# Shaping an antibody interface against a LAGLIDADG homing endonuclease

The target is a LAGLIDADG homing endonuclease from Bacillaceae, possibly a single domain of it: MNQTHEQVINKTDLHFFRYCQDLYGINRGVYNTIEQWFYNKDILNIVDRRKYILCFLEFVYGNEKGDGKFGKEGLVNKLKRFWERLDTQME

The starting antibody Fv, numbered sequentially along each chain: VH: QVQLKESGPGLVAPSQSLSITCTVSGFSLTKYEVNWIRQPPGKGLEWLGMIMLSGLEGYNSALKSRLSITKDNSKSQVFLKMNSLQTDDTARYYCARVERNKPTNSYIDYWGQGTLVTVSA VL: DIQMTQTTSSLSASLGDRVTISCRASHDVSNYLNWYQQKPDGTLKLLIYYASNLESGVPSRFSGSGSGTDYSLTISNLEQEDVATYFCQQDKKLPLTFGGGTKLEIK

Folding the sequences together gives this model.
């Protein structure tokens, strides 16, 4: 409500995680899986990874609050589809 | 109520840079991303790029070396800059709001009126 | 890049007709396919999203169908206000790409 994506990416890990949890409903285990996914894509800077995490969660939940669920497709397949959609166009 | 309006220079000489401002109202740039699309006269639509809510930028790879998209959330403005203009960059330039639904589909729900940019010697 | 093809660039029909505009993708777009209307003055608006969902405020005579690589926009009971150019657009993969457009005229 009072914070934006751009404001929270420079905060502490706990603060950023809580922001994602409050807005998208994900728990720590899910968050860690997503964060590790982007680390494994050589997004080594923590702030850059947080940008990708937020873009992924927007991809999944749109402009609405999330429920922490990824439907029939599942988390890993949504990550793959997100990455494939954006891989060649991102800076 | 939702509105987007492009403001650009109209006429630009070749090799110069283009700057267009998209001013939005009725929604927040902290909640919705804005895309840029152009249309040469009598031709189709070409997506140029976007700046996402997180600050990540995406560009059409064919134009990437010449494009810069930035925004100022507090002024409700999105900016397009394109360098090294040539006559085939003559087009109507649009800014457009993206809505996202489930399943993970996005679409443009509001378009600006577009601003014509002519590149001519 | 995913190429979007609308092979019919121009189409002429009579008031009251049913017309179908085709759109083909070079790769599966999995229903991530939107349709836009551009009026002669250049203004654009959304008609259909996710292949078949009608945008709020769009007349029910517009419908979308298709899957995979083949999609269609159908306009039933054609009216004068439907004179426009119609574009499909895929949202499967960046860059976002549009069909070349189909200009609809009333004869």
């Amino acid at each position: 409500m009072n914070q934006t994506h751009e404001q929270v990416i420079n905060k502490t890990d706990l603060h950023f995680f809580r922001y994602c949890q409050d807005l998208y409903g994900i728990n720590r285990g899910v968050y860690n899986t997503i964060e590790q996914w982007f680390y494994n894509k050589d997004i080594l800077n923590i702030v850059d990874r947080r940008k990708y995490i937020l873009c992924f969660l927007e991809f999944v939940y749109g402009n609405e609050k999330g429920d922490g669920k990824f439907g029939k497709e599942g988390l890993v397949n949504k990550l793959k589809r997100f990455w494939e959609r954006l891989d060649t166009q991102m800076e | 109520q939702v509105q987007l309006k492009e403001s650009g220079p109209g006429l630009v000489a070749p090799s110069q840079s283009l700057s267009i401002t998209c001013t939005v109202s009725g929604f927040s740039l902290t909640k919705y991303e804005v895309n840029w699309i152009r249309q040469p006269p009598g031709k189709g639509l070409e997506w140029l790029g976007m700046i996402m809510l997180s600050g990540l930028e995406g560009y059409n790879s064919a134009l990437k070396s010449r494009l810069s998209i930035t925004k100022d959330n507090s002024k409700s403005q999105v900016f397009l800059k394109m360098n090294s203009l040539q006559t085939d960059d003559t087009a109507r330039y649009y800014c457009a709001r993206v809505e996202r639904n489930k399943p993970t589909n996005s679409y443009i729900d509001y378009w600006g009126q577009g601003t014509l940019v002519t590149v001519s010697a | 890049d995913i190429q979007m093809t609308q092979t019919t660039s121009s189409l002429s029909a009579s008031l009251g007709d049913r017309v179908t505009i085709s759109c083909r993708a070079s790769h599966d777009v999995s229903n991530y396919l939107n349709w836009y209307q551009q009026k002669p003055d250049g203004t654009l608006k959304l008609l259909i999203y996710y292949a078949s969902n009608l945008e709020s405020g769009v007349p029910s005579r517009f419908s979308g169908s298709g899957s995979g690589t083949d999609y269609s926009l159908t306009i039933s009971n054609l009216e004068q206000e439907d004179v426009a150019t119609y574009f499909c657009q895929q949202d499967k993969k960046l860059p976002l790409t549009f069909g070349g457009g189909t200009k609809l005229e009333i004869k």

All structures and binding outcomes here come from computational prediction, not from measurement.

## The loops around target R85 and the VH contacts

What happens with VH R100D and VL L94T together? Predicted affinity decreases sharply, and the starting design remains the incumbent, the best so far. VH R100 lies against target G62, close to the like charge of R85, while VL L94 covers target L86 and Q89. Aspartate might ease that repulsion, but both replacements offer less packing surface. The variant cannot be placed reliably, so this is only an inference.

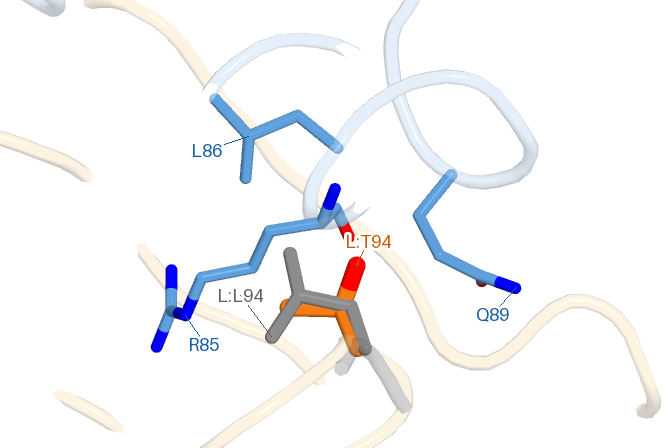
VL L94T is overlaid on the earlier pose near target R85, L86 and Q89, with the old side chain gray, the new one orange and target residues blue. In every panel, a dashed line is a polar contact in that particular model; the text counts only contacts that most of the models share.

How does VH T30R/E57I fare? Predicted affinity decreases, and the pair is dropped. VH I57 gains a backbone-to-backbone hydrogen bond with target E91, but VH R30 only grazes target T4, where threonine rested, and VL P95 loses its contact with target Q89. The lost packing may outweigh the new bond.

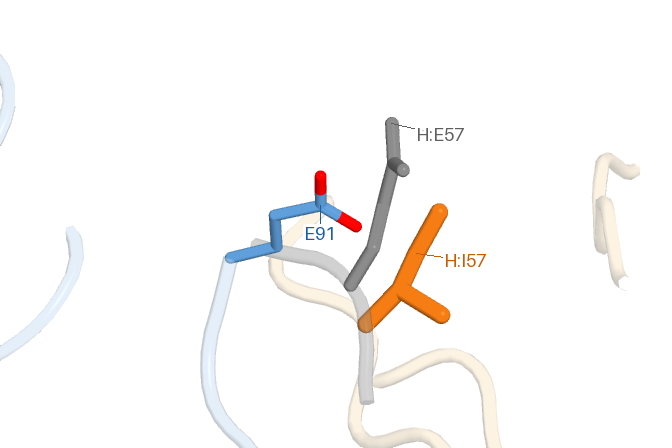
VH E57I is shown beside target E91.

What about VH L53H with VL P95T? The result is a large decrease in predicted affinity, with no dependable pose. In the incumbent, VH L53 sits against target H5 and E58, and VL P95 against target Q89. Histidine makes the first contact more polar, and removing proline may loosen CDR-L3. Either could be responsible, and neither is kept.

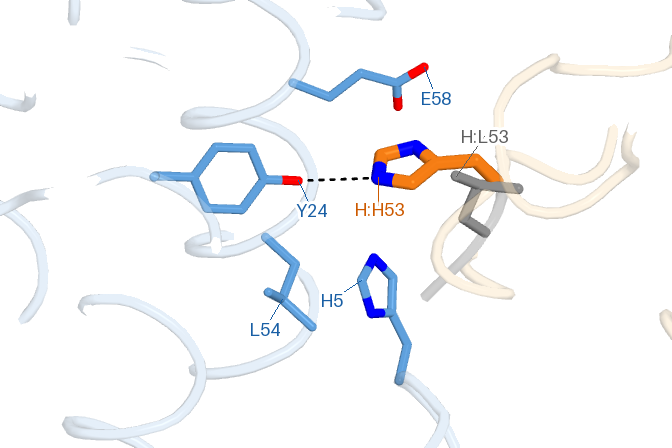
VH L53H appears with target H5, Y24, L54 and E58.

Where does VH S54G with VL D91F lead? Predicted affinity falls steeply, so the incumbent stands. VH S54 hydrogen-bonds to the backbone of target K51, and VL D91 forms a salt bridge with target R85. The variant's placement is uncertain, but glycine has no hydroxyl and phenylalanine no charge to continue these interactions.

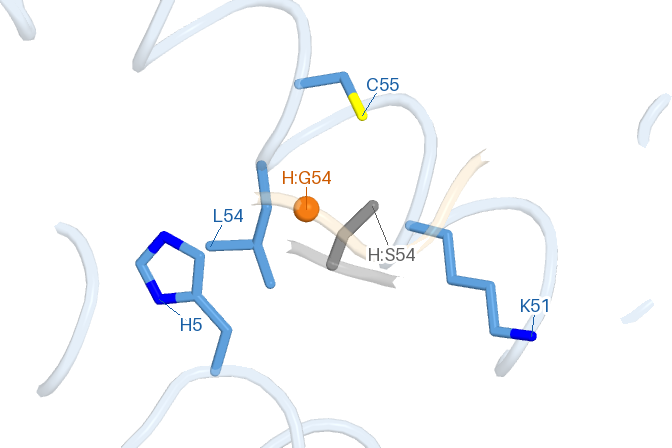
VH S54G is drawn among target H5, K51, L54 and C55.

What does VH K31Y/T104V do? It greatly decreases predicted affinity and is set aside without a trustworthy pose. VH K31 hardly reaches target N63, whereas VH T104 rests on target F59 and V60 and hydrogen-bonds to R81. Valine resembles threonine in shape but lacks its hydroxyl. That is a plausible cost, though the bulky tyrosine may contribute.

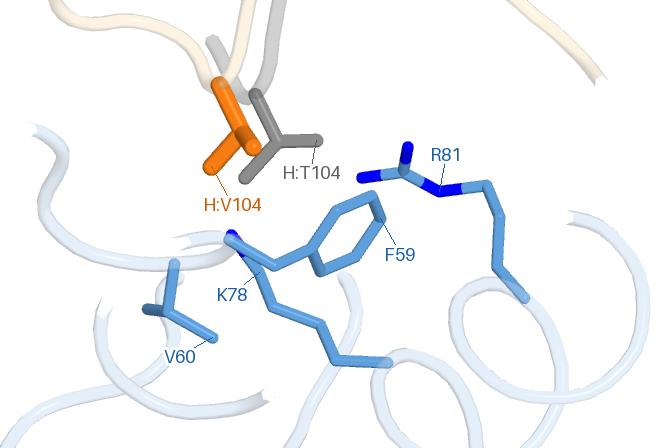
VH T104V is shown with target F59, V60, K78 and R81.

And VL D91F/K93W, both in CDR-L3? Predicted affinity again decreases heavily, with no convincing placement, and the incumbent stays. VL K93 only skims target E84, R85 and T88, so the clearer loss is the bridge from VL D91 to target R85. Both variants carrying VL D91F fare poorly, suggesting that the acid matters, although neither isolates it.

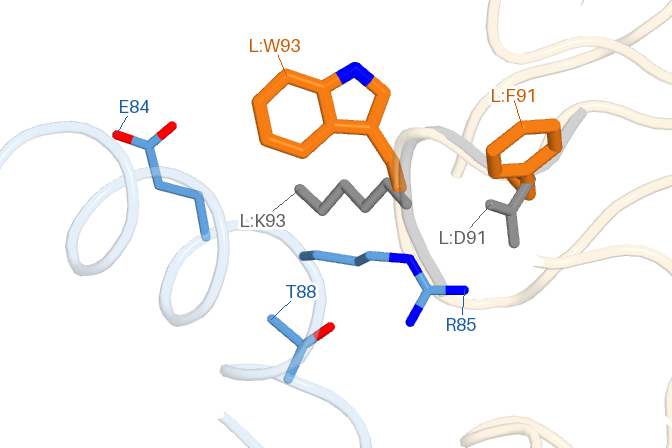
VL D91F/K93W is overlaid on the earlier pose beside target E84, R85 and T88.

## The VH loops along target E58 to N63

What follows from VH E99Q alone? Predicted affinity increases, making this variant the incumbent. This CDR-H3 position gives up its hydrogen bond to target N63, but VH K31 and R100 gain backbone hydrogen bonds to that residue, and VL K93 settles against target R85. Removing a charge while preserving size may let the neighbouring loops fit better.

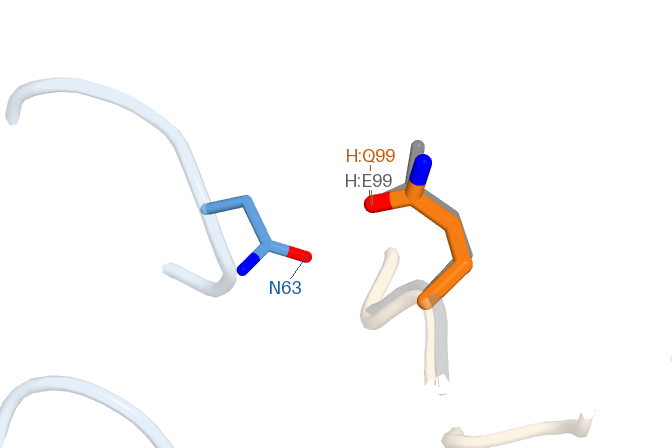
VH E99Q appears next to target N63.

How does the interface respond to VH Y32F/L53G? With an increase in predicted affinity, so both changes carry forward. VH F32 still lies against target N63 without the hydroxyl. VH G53 trades leucine's packing for a backbone hydrogen bond to target E58, which VH M52 and S54 also engage in a shifted pose. The acidic VH E33 no longer crowds target E58. These gains may offset lost contacts with target T4 and M90, but neither change can take sole credit.

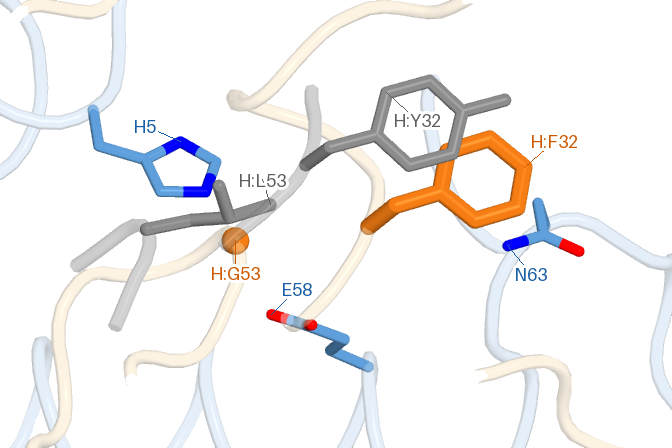
VH Y32F/L53G is drawn with target H5, E58 and N63.

What comes of VH M50L/T104E? Predicted affinity is essentially unchanged, and the incumbent is retained. VH E104 adds a salt bridge to target K78 and keeps the backbone hydrogen bond to R81, but stops packing against that arginine. VH L50 loses methionine's faint contact with target L86. The gains and losses may cancel.

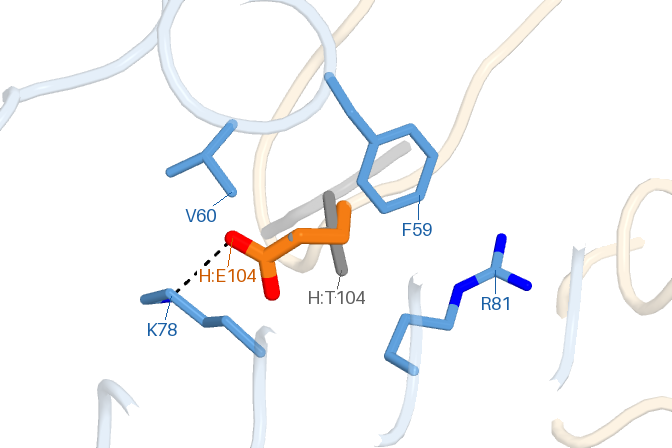
VH T104E is shown among target F59, V60, K78 and R81.

What if leucine returns, in VH G53L/P103G? Predicted affinity increases, and this becomes the incumbent. The pose shifts again: VH L53 meets target H5 and E58, and packing on target T4 and M90 returns, at the expense of the hydrogen bonds to E58. VH position 103 makes no lasting contact as either residue, so glycine may act through CDR-H3 flexibility. Since removing and restoring leucine both accompany gains, the partner changes may matter more than their contacts reveal.

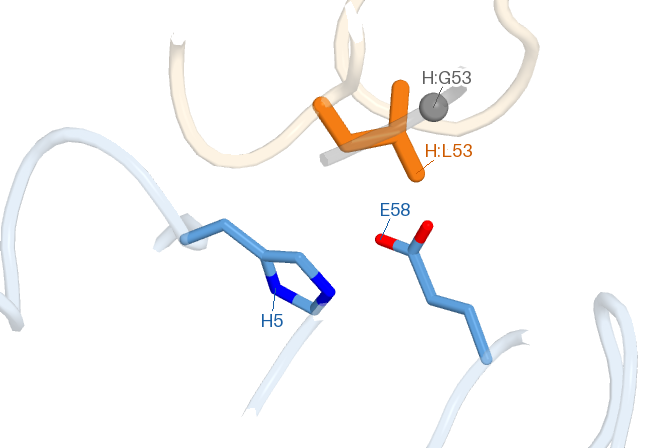
VH G53L appears beside target H5 and E58.

## The CDR-H3 tip and CDR-H2

How does VH G58S/K102I compare? Predicted affinity decreases, and neither change is adopted. In the incumbent, VH K102 lies along target Y61 and E64 and forms a salt bridge with the latter. Isoleucine keeps only the Y61 contact. VH position 58 stays marginal, while VL L94 loses its packing on target Q89. The missing charge pair is a likely contributor.

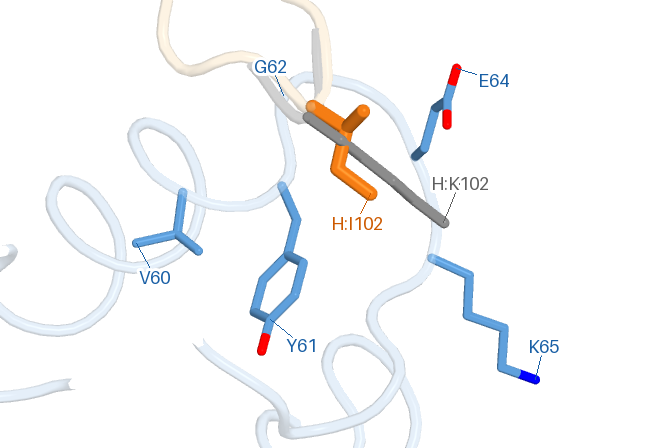
VH K102I is drawn with target V60, Y61, G62, E64 and K65.

What does an aromatic ring do there, as VH K102F alone? It causes a large decrease in predicted affinity, so lysine stays. Phenylalanine covers target V60 and Y61 but cannot pair with E64. VH R100 also loses its backbone-to-backbone bond with target N63, and the bonds around target R81 rearrange. Hydrophobic contact seems a poor substitute for lysine's charge and reach.

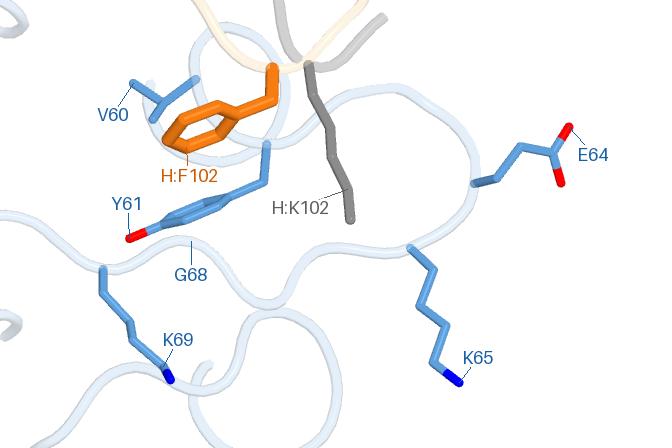
VH K102F is shown near target V60, Y61, E64 and K65.

What is the effect of VH M52R? Predicted affinity holds about level, and methionine is retained. Arginine keeps the contact with target C55 but leaves L86 and M90, while VL L94 picks up target M90. Its long aliphatic stem may partly stand in for methionine, though the contacts do not fully explain why the losses cost so little.

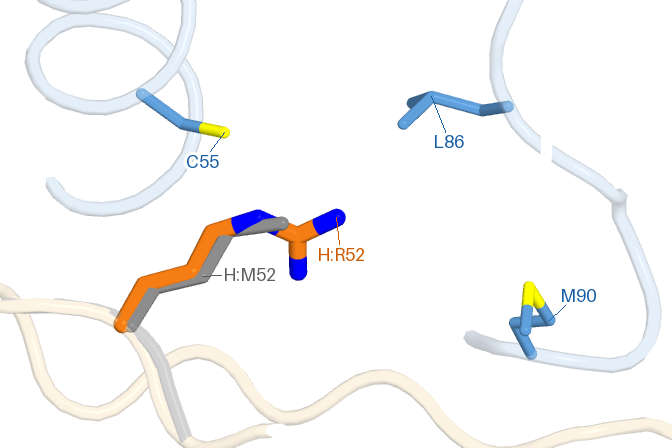
VH M52R appears with target C55, L86 and M90.

How about VH S54T/K102V? Predicted affinity decreases markedly, leaving the incumbent in place. VH T54 adds contact with target C55 but loses serine's hydrogen bond to the K51 backbone. VH V102 gives up target Y61 and E64, merely brushing V60 and K78. Both positions lose a polar interaction, and either loss could matter.

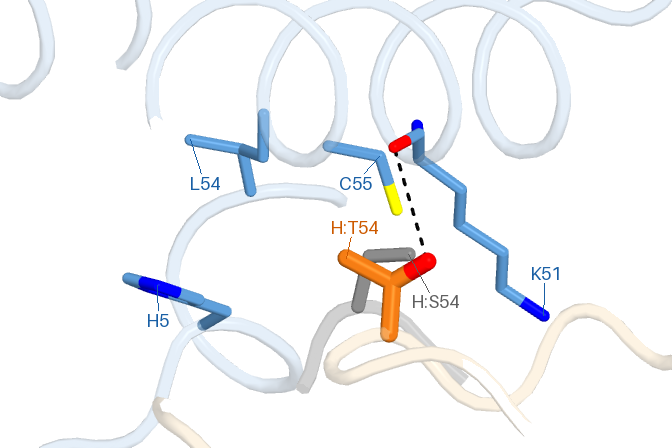
VH S54T is drawn among target H5, K51, L54 and C55.

## The target's C-terminal stretch and nearby helices

What happens with VL E55H/L94Y? Predicted affinity increases, and both changes join the incumbent. VL Y94 preserves leucine's backbone bond with target R85 and its packing on L86 and Q89, then adds packing and another hydrogen bond to R85. Elsewhere, VH M50 reaches target M90, VH L56 reaches E91, and VH Q99 bonds to N63. VL position 55 has no stable target contact before or after, so tyrosine is the likelier cause, though it is not tested alone.

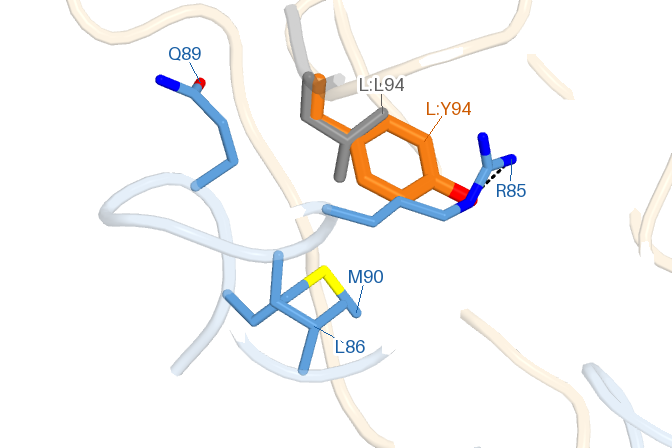
VL L94Y is shown with target R85, L86, Q89 and M90.

Where does VH L53K/L56W take the design? To a much lower predicted affinity and an unresolved pose, so both leucines remain. VH L53 rests on target H5 and E58, and VH L56 fits among target Y52, C55, M90 and E91. Lysine could in principle pair with target E58, but it may disturb the packing, or tryptophan may be too large for its site.

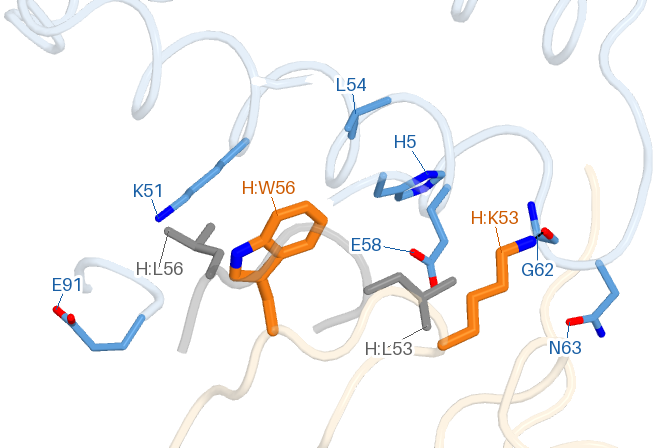
VH L53K/L56W appears with target residues including H5, K51, E58 and E91.

What of VH T104R with VL Y94W? Predicted affinity decreases strongly, and the pair is discarded. VH R104 loses threonine's packing on target F59 and its hydrogen bond to R81, whose positive charge may repel it. VL W94 reaches target M90 and keeps the backbone bond with R85, but loses tyrosine's additional contacts there. Each change weakens a modelled interaction with a target arginine.

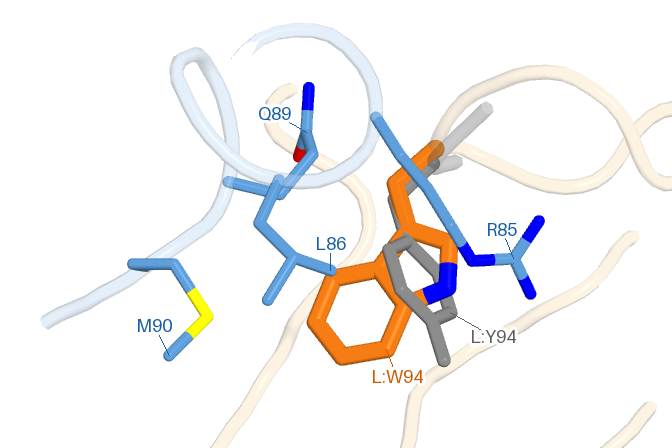
VL Y94W is drawn beside target R85, L86, Q89 and M90.

How does VH L56F/R100N turn out? Predicted affinity shows a large decrease, and the incumbent holds. In a shifted pose, VH F56 touches target K51, Y52 and C55 but leaves M90 and E91. VH N100 removes the like charge near target R85, yet loses the G62 contact and the backbone-to-backbone bond with N63. VH K31 and S54 lose hydrogen bonds too. Any electrostatic relief appears too small to repay the disrupted fit.

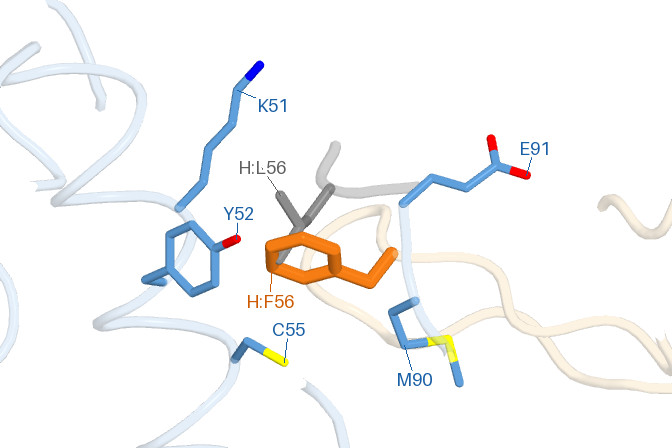
VH L56F is shown with target K51, Y52, C55, M90 and E91.

## The interface as a whole

The best design carries VH Y32F/E99Q/P103G and VL E55H/L94Y. Its interface is confidently modelled, and its predicted affinity is far higher than at the start.

Its sequence: VH: QVQLKESGPGLVAPSQSLSITCTVSGFSLTKFEVNWIRQPPGKGLEWLGMIMLSGLEGYNSALKSRLSITKDNSKSQVFLKMNSLQTDDTARYYCARVQRNKGTNSYIDYWGQGTLVTVSA VL: DIQMTQTTSSLSASLGDRVTISCRASHDVSNYLNWYQQKPDGTLKLLIYYASNLHSGVPSRFSGSGSGTDYSLTISNLEQEDVATYFCQQDKKYPLTFGGGTKLEIK

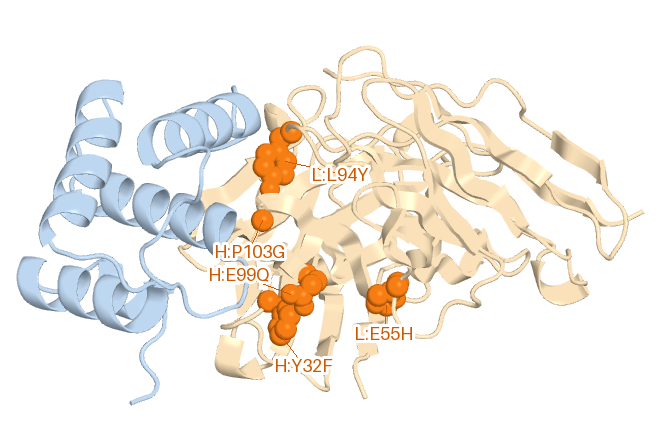
The final complex shows the target in pale blue, the binder in pale orange and the side chains that differ from the start as orange spheres.

The predictions favor a binder that surrounds target R85 with an acid at VL 91 and a tyrosine at VL 94. Along target Y61 to E64, they favor neutral glutamine at VH 99 and lysine at VH 102, each supported by a single-change variant. Evidence from paired changes, which is less direct, points to arginine at VH 100, phenylalanine at VH 32 and glycine at VH 103. Near target F59 and R81, threonine suits VH 104, and glutamate appears tolerated.

In CDR-H2, the predictions favor serine at VH 54 for the target K51 backbone and leucine at VH 56 for the patch around target C55 and M90. VH 52 accepts methionine or arginine, and both leucine and glycine at VH 53 occur in improved variants.

They argue against hydrophobic replacements at VH 102 and, more tentatively, against phenylalanine at VL 91, large aromatics at VH 56, histidine or lysine at VH 53, and valine or arginine at VH 104. Overall, they favor a close fit that preserves the hydrogen bonds and salt bridges over added bulk that displaces them.